# Tuning a minibinder against a DUF4145 protein

The target, a DUF4145 domain-containing protein from Gammaproteobacteria: MNFDARYLDEFNQRFVEFRAIEADVVMGKRTENGCGKAFALLDNMELSYASGAYYGCLVLACTAIEASLNHEFGDAGNLKSKIEMSGYGEEIDWLRLLRNKIIHKNESSIVEYVVDDQQESELKELCKLAFIMAHTIYFDPKKPA

The starting minibinder: NTSSELIDILAKLVQEQAPNMSKSEFGRLIRFLKRARHLVDLIESLEESGEDSEEETEIIEDAIEKYLENVDDVLEEVIEENEEQ

Here is the predicted structure of the unmutated complex.
């Protein structure tokens, strides 16, 4: 078995998955948040996912959302309150909590040394949801300035 | 191919209209053209290796169309706004 060829095939498949989602989210939309930092982080989360770095993808998604919301609502205040002000609280607060579990040493960490096929499938689905929401917040903000 | 030619045409129009759009608008249009280009190259690579599938090709082509439609729509609005002012 050639693991290099299988890796490239999987990379391309994950790449297509995210590009198809982005294209769908932006279709028919002219608006954007406009934060260059957020925009660059969206690129990095895509590359992380395509590479199979799912924890990195989730952290970058939350970071991109935070940058977008800071741009929209200012730097003061906490992320949770800005998520509420965005009108997307019910759709994205789970990601803030998940990012905390990934980054902080606590009893609820989801980071594993070994990830089986089921856990990988669950991580991929979380990444897709995070990708949708990070792009929605950037390209379709609900709260006009 | 036809998609690649359209991307080149749109890229030139985006550059010509750059003074009439914000930095974020310009950045978005350039990024979407680059993403469409990458997907075109991916289809060509898959076809050359014989690894293309009808389902994957359709997904990729649909994404290319959506990206290019977004760029075209934004350009049309920018051009119309500039001509009215």
């Amino acid at each position: 078995m050639n693991f290099d060829a299988r890796y490239l095939d999987e990379f391309n498949q994950r790449f297509v998955e995210f590009r198809a989602i982005e294209a769908d989210v932006v279709m028919g939309k002219r608006t954007e948040n406009g934060c260059g930092k957020a925009f660059a982080l969206l690129d990095n989360m895509e590359l992380s996912y395509a590479s199979g770095a799912y924890y990195g993808c989730l952290v970058l998604a939350c970071t991109a959302i935070e940058a977008s919301l800071n741009h929209e609502f200012g730097d003061a205040g906490n992320l949770k309150s800005k998520i509420e002000m965005s009108g997307y609280g019910e759709e994205i607060d789970w990601l803030r909590l998940l990012r905390n579990k990934i980054i902080h040493k606590n009893e609820s960490s989801i980071v594993e040394y070994v990830v089986d096929d089921q856990q990988e499938s669950e991580l991929k689905e979380l990444c897709k949801l995070a990708f949708i929401m990070a792009h929605t917040i950037y390209f379709d903000p609900k709260k006009p300035a | 191919n036809t998609s690649s030619e359209l991307i080149d045409i749109l890229a030139k129009l985006v550059q010509e209209q750059a003074p009439n759009m914000s930095k974020s608008e310009f950045g978005r249009l350039i990024r979407f053209l680059k993403r469409a280009r990458h997907l075109v190259d991916l289809i060509e690579s898959l076809e050359e290796s014989g690894e293309d599938s009808e389902e994957e090709t359709e997904i990729i082509e649909d994404a290319i169309e959506k990206y290019l439609e977004n760029v075209d729509d934004v350009l049309e609005e920018v051009i119309e706004e500039n001509e009215e002012q």

The site is mostly helical, with a loop carrying target Arg30 and Glu32, and the binder meets it with helices 2 and 3. Residues below are the binder's unless marked as the target's. All structures and outcomes here are computed, not measured.

## Variant 1

What affinity change is expected from Glu56 to Met plus Tyr67 to Glu?

Prediction: A large decrease. The variant has no reliable pose. Glu56 only grazes the target, whereas Tyr67 lies against target Arg19, Glu22 and Ala23. Replacing that ring with a negative charge near target Glu22 is the likelier problem.

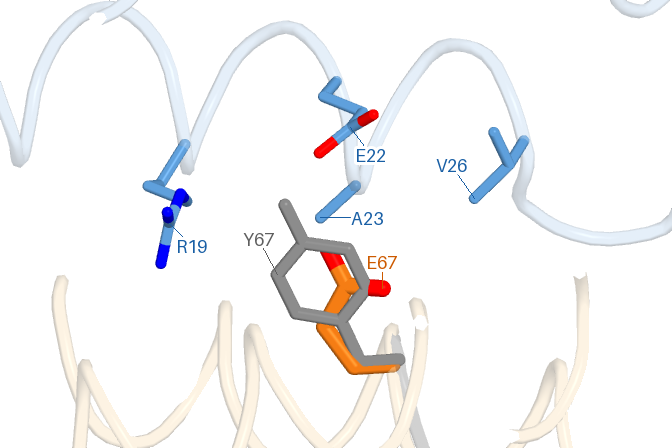
Tyr67 to Glu (old side chain gray, new orange) beside target Arg19, Glu22 and Ala23 (blue). Each close-up shows one of several predicted models, with close polar atoms joined by dashes; the text goes by what most predictions agree on, which may be fewer bonds.

## Variant 2

Do Glu25 to Leu and Ala63 to Leu make a better or a worse binder?

Prediction: A much worse binder, with uncertain placement. Leu25 cannot keep Glu25's salt bridge to target Arg30, and Leu63 may crowd a helix that alanine only brushes.

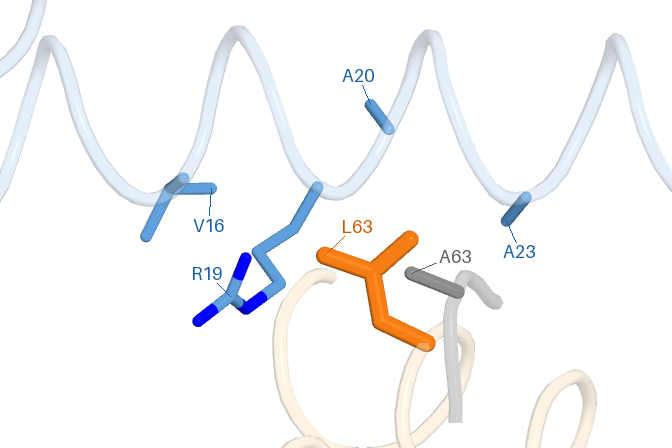
Ala63 to Leu near target Arg19, Ala20 and Ala23.

## Variant 3

Would Arg31 to Gln with Leu39 to Asp be preferred over the running best?

Prediction: No, the running best binds far better. Losing Arg31's salt bridge to target Asp43, Leu39's packing against target Arg19, or both could explain why no convincing complex emerges.

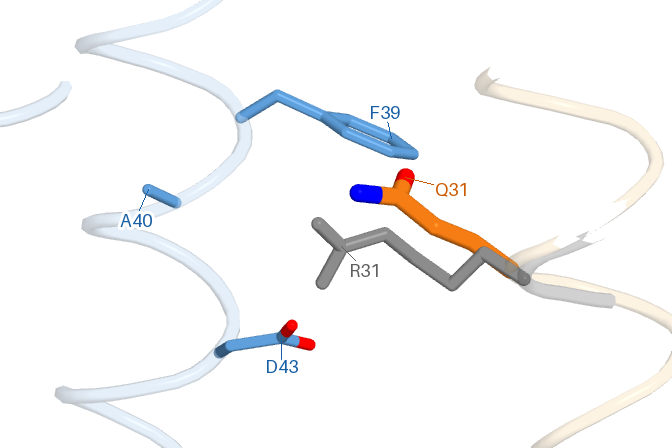
Arg31 to Gln beside target Phe39 and Asp43.

## Variant 4

How should affinity change with Arg31 to Gly, Glu56 to Gln and Lys66 to Pro?

Prediction: It falls sharply, leaving no dependable pose. The swaps remove salt bridges to target Asp43 and Asp24, and both glycine and proline tend to destabilize helices.

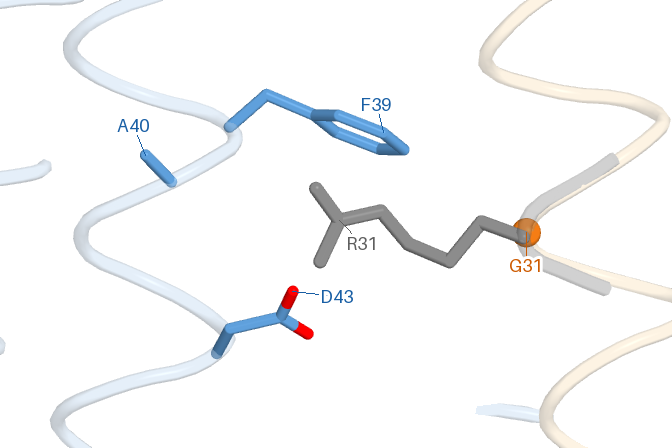
Arg31 to Gly near target Phe39 and Asp43.

## Variant 5

Is the binder better or worse with Arg31 to Lys and Ala63 to Ile?

Prediction: Neither; it stays comparable. Lysine preserves arginine's contacts with target Phe39 and Asp43, while isoleucine fills out alanine's faint contact with target Arg19 and Ala20. The added packing brings no clear net gain, so the starting design stays.

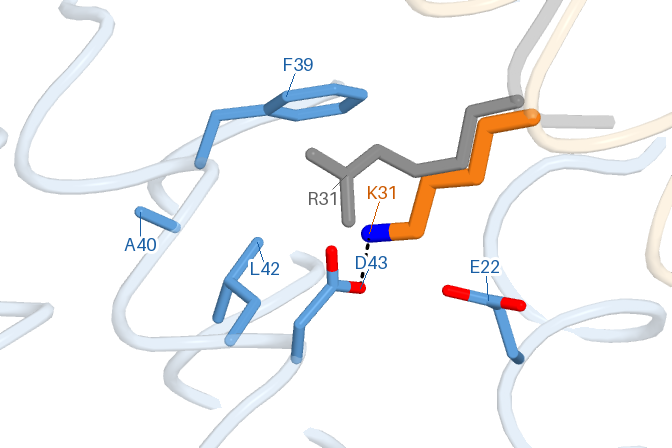
Arg31 to Lys facing target Phe39 and Asp43.

## Variant 6

Would Phe32 to Lys with Asn70 to Gln beat the running best?

Prediction: No, it binds far worse. The binder cannot be placed reliably. Phe32 rests on target Val26 and Phe139, a greasy patch that probably disfavors charge. The longer Gln70 may also upset asparagine's hydrogen bonds to the target backbone.

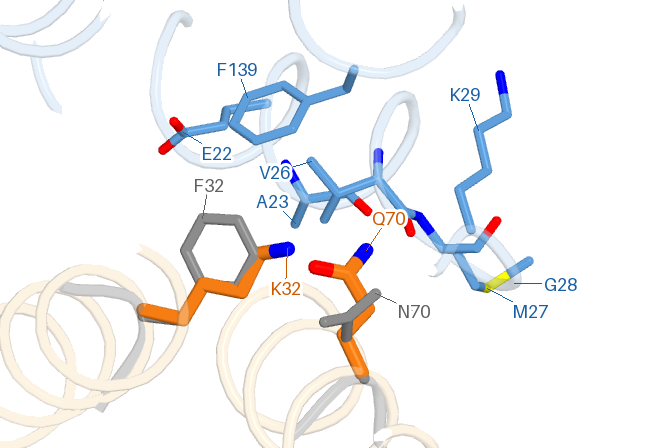
Phe32 to Lys and Asn70 to Gln with target Val26, Lys29 and Phe139.

## Variant 7

What is the expected affinity change for Ser24 to Ala plus Arg35 to Lys?

Prediction: An increase. Lys35 keeps arginine's salt bridges to target Glu22, Asp43 and Glu46, and here its charge sits farther from target Arg19, possibly easing repulsion. Ala24 retains serine's packing without its hydrogen bond to target Glu32, and Glu77 loses a salt bridge. Neither swap can take sole credit, and both carry forward.

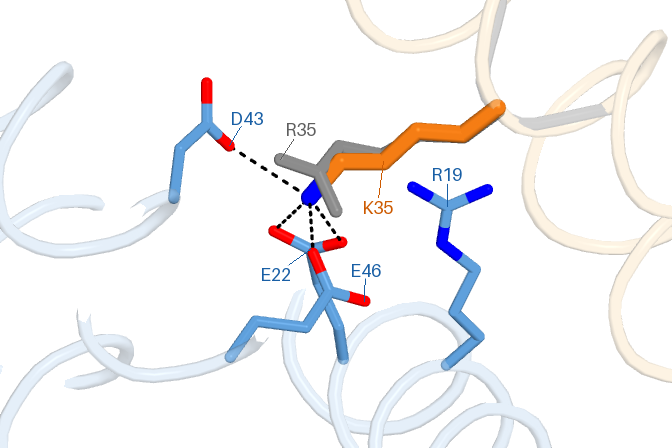
Arg35 to Lys among target Arg19, Glu22, Asp43 and Glu46.

## Variant 8

Do Phe32 to Pro and Leu42 to His improve or weaken the binder?

Prediction: They weaken it greatly, and no trustworthy pose remains. Proline removes the ring touching target Val26 and Phe139 and may distort helix 2. Leu42's packing on target Asn12 could suffer too.

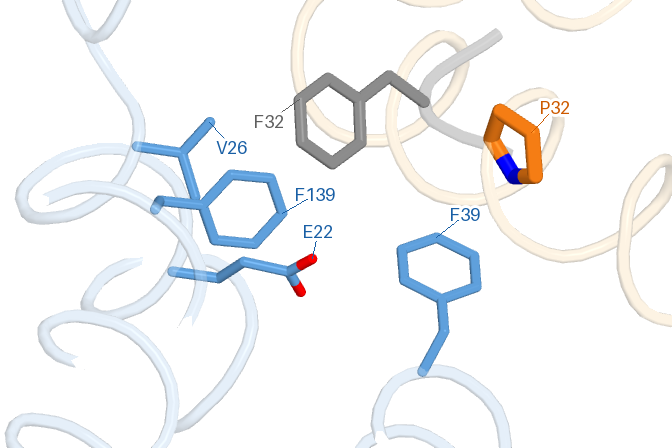
Phe32 to Pro beside target Val26 and Phe139.

## Variant 9

Would Arg31 to Met, Lys66 to Ala and Tyr67 to Phe engage the target better?

Prediction: No, the running best is far ahead. These nonpolar replacements cannot form the salt bridges to target Asp43 and Asp24, or tyrosine's hydrogen bonds to target Arg19 and Glu22. That may be why the pose becomes uncertain.

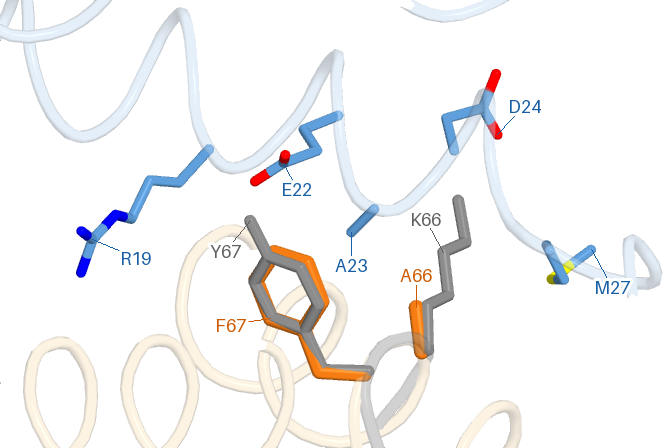
Tyr67 to Phe and Lys66 to Ala near target Arg19, Glu22 and Asp24.

## Variant 10

What should Ala24 to Ser plus Lys66 to Asn do to affinity?

Prediction: Lower it greatly, with no clear binding mode. Ser24 is tolerated in the starting design, so suspicion falls on losing Lys66, which lies along target Ala23 and Met27 and pairs with target Asp24.

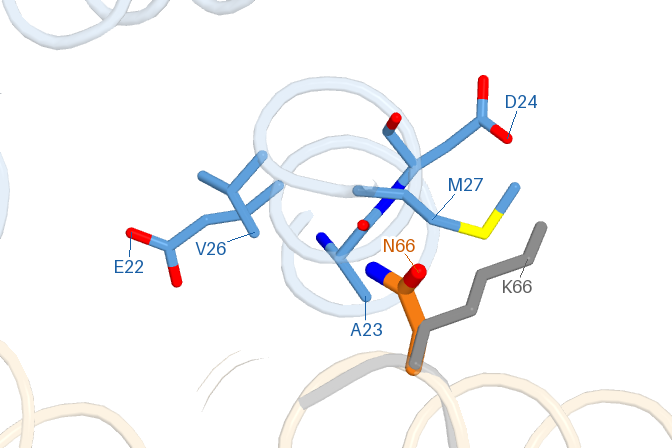
Lys66 to Asn beside target Ala23, Asp24 and Met27.

## Variant 11

Do Arg31 to Lys and Lys35 to Tyr give a better or a worse binder?

Prediction: A far worse one, lacking a credible pose. Lys31 keeps its contacts in variant 5, which points toward Tyr35. A bulky, neutral ring probably cannot replace lysine among target Glu22, Asp43 and Glu46.

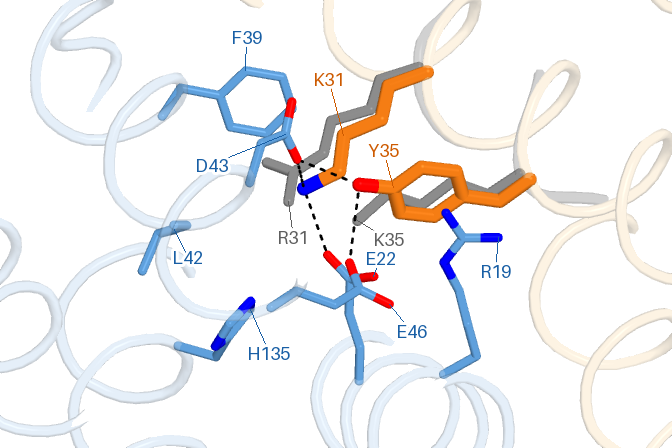
Lys35 to Tyr and Arg31 to Lys with target Glu22, Asp43 and Glu46.

## Variant 12

Is Leu42 to Asp with Tyr67 to Met preferable to the running best?

Prediction: No, binding is much weaker and the placement doubtful. Methionine lacks the ring and hydroxyl that engage target Arg19 and Glu22. Asp42 also puts a charge where leucine meets target Asn12, so either swap could be responsible.

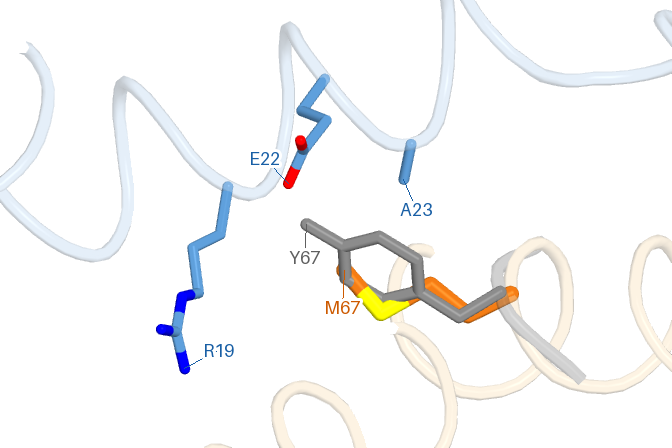
Tyr67 to Met near target Arg19, Glu22 and Ala23.

## Variant 13

What affinity change is expected from His38 to Val plus Ile59 to Tyr?

Prediction: A steep drop, without a reliable complex. His38 touches target Phe15 and hydrogen-bonds to target Arg19, a bond valine cannot make. Tyr59 may be too large where isoleucine skims target Val16 and Ala20.

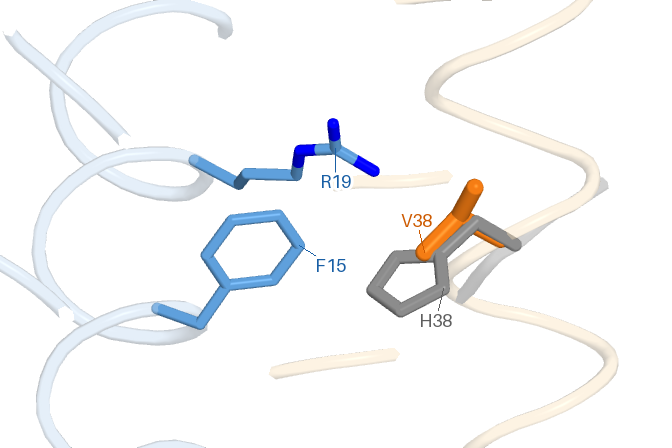
His38 to Val beside target Phe15 and Arg19.

## Variant 14

Do Ala24 to Leu and Arg31 to Gln leave the binder better or worse?

Prediction: Much worse, though it still docks. Gln31 stays against target Phe39 but trades the salt bridge to target Asp43 for a hydrogen bond. Leu24 loses alanine's contact with target Glu32, and Glu25 and Arg28 shed hydrogen bonds to the same loop. Both regions plausibly contribute.

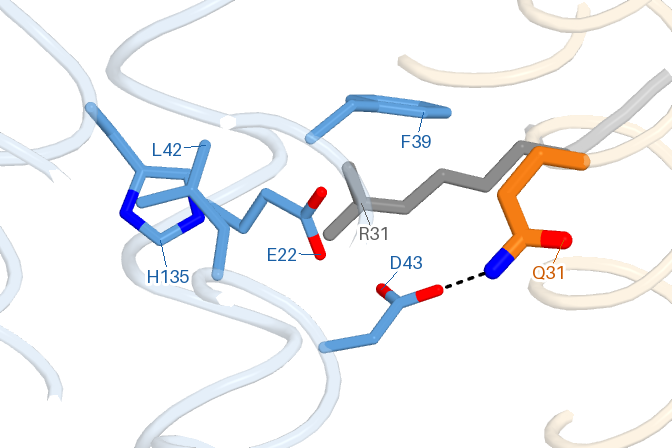
Arg31 to Gln facing target Phe39 and Asp43.

## Variant 15

Would Phe32 to Tyr, Ala63 to Pro and Tyr67 to Asn outdo the running best?

Prediction: No, they bind far worse, with the pose unresolved. Plausible causes include a hydroxyl against target Val26 and Phe139, a proline within helix 3, and the loss of Tyr67's broad packing.

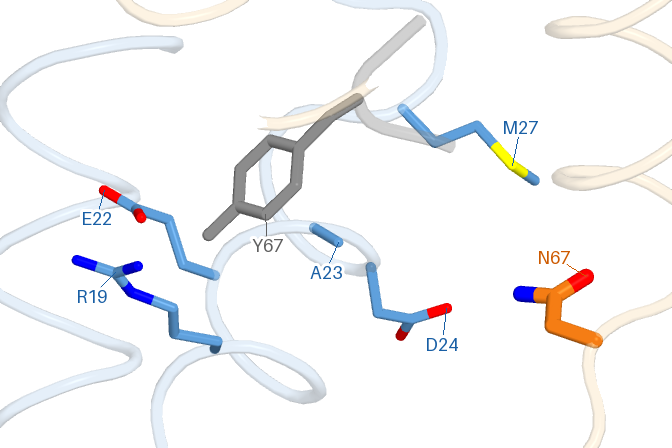
Tyr67 to Asn beside target Arg19, Glu22 and Ala23.

## Variant 16

How should affinity respond to Gly27 to Arg plus Ile59 to Val?

Prediction: It increases. Glycine hardly reaches target Phe39, whereas arginine lies against that ring and hydrogen-bonds to the backbone of target Gly34. Val59 remains as peripheral as isoleucine, so Arg27 is the likelier contributor. Both swaps are kept, although Ala24 and Glu25 lose contacts with target Glu32.

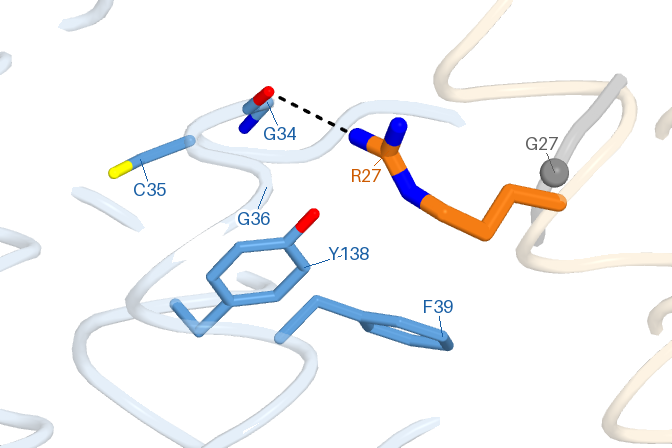
Gly27 to Arg near target Gly34 and Phe39.

## Variant 17

Is the binder better or worse with Arg28 to Asp and Ala63 to Pro?

Prediction: Far worse, with no convincing placement. Arg28 hydrogen-bonds to the backbone of target Lys29 and Thr31 and pairs with target Glu32, which aspartate would probably repel. Proline may additionally kink helix 3.

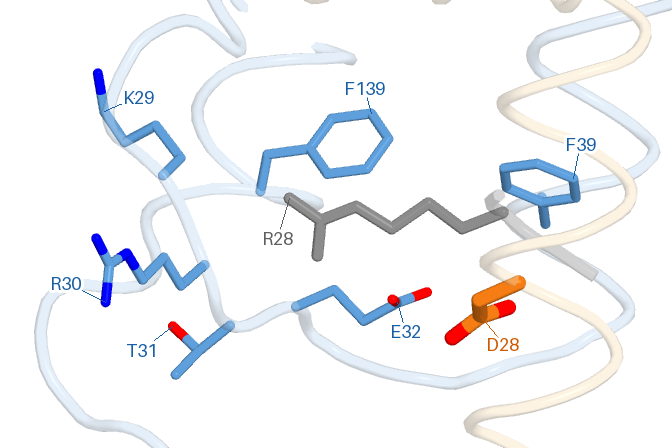
Arg28 to Asp beside target Lys29, Thr31 and Glu32.

## Variant 18

Would His38 to Glu, Ala63 to Ile and Glu77 to Asp be preferred over the running best?

Prediction: Yes, this variant binds better. Glu38 turns histidine's hydrogen bond with target Arg19 into a salt bridge. Where their predecessors make only glancing contact, Ile63 nestles against target Arg19 and Ala20, and Asp77 pairs with target Arg30. Variant 5 includes Ile63 without a gain, hinting that the acids matter, but no swap is isolated. All three carry forward.

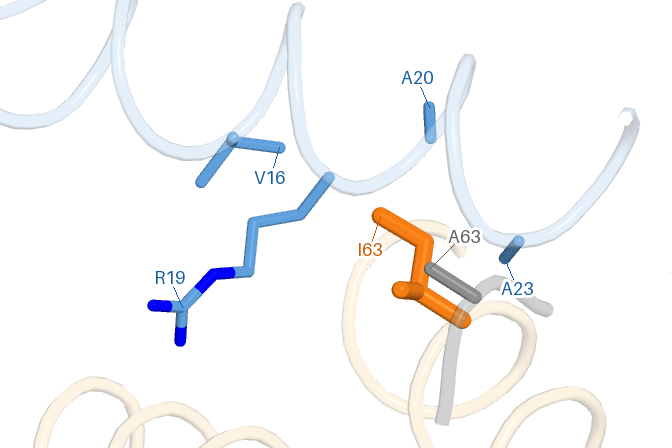
Ala63 to Ile facing target Arg19, Ala20 and Ala23.

## Variant 19

What is the expected affinity change for Ala24 to Arg, Glu25 to Asp and Arg28 to Thr?

Prediction: A large decrease, with no dependable pose. Threonine lacks the reach and charge with which Arg28 holds the target loop, and Arg24 may crowd target Gly34. Glu25 is already marginal, so its swap probably matters less.

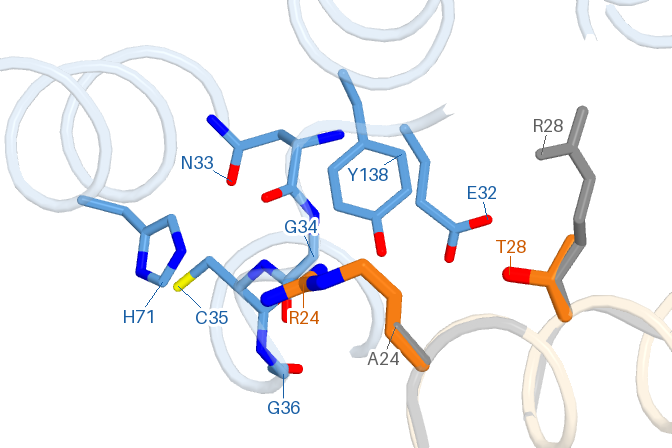
Arg28 to Thr and Ala24 to Arg near target Glu32 and Gly34.

## What this target wants

The best design is variant 18, which inherits the swaps of variants 7 and 16 and is predicted to bind far better than the start: NTSSELIDILAKLVQEQAPNMSKAEFRRLIRFLKKARELVDLIESLEESGEDSEEETEVIEDIIEKYLENVDDVLEDVIEENEEQ

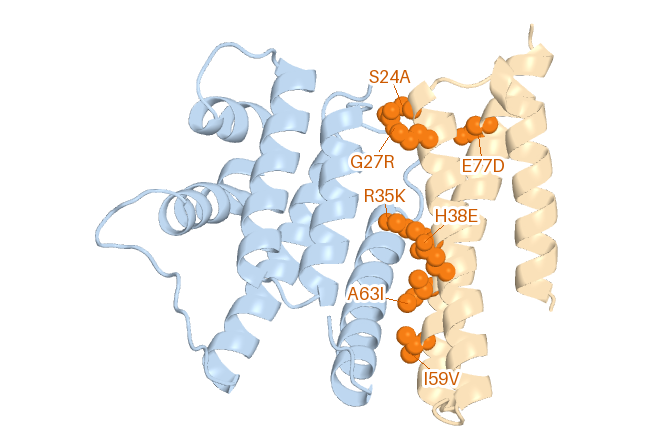
The final complex, with the target pale blue, the binder pale orange and side chains that differ from the start as orange spheres.

Because the swaps come in groups, individual roles remain inferences. On helix 2, the predictions favor long, positive side chains: Arg27 and Arg28 at the target loop, Arg or Lys at 31 for target Asp43, and Lys35 among the target's acids. Position 24 appears best kept small, while Phe32 covers target Val26 and Phe139.

On helix 3, they favor Tyr67 for combined packing and hydrogen bonding, and Lys66 opposite target Asp24. The target's Arg19 and Arg30 suit acidic partners, Glu38 and Asp77, with nonpolar Leu39 and Ile63 flanking the former arginine.

The predictions disfavor variants that put proline in these helices, give up Phe32 or Tyr67, or remove the positive charge at 28, 31, 35 or 66.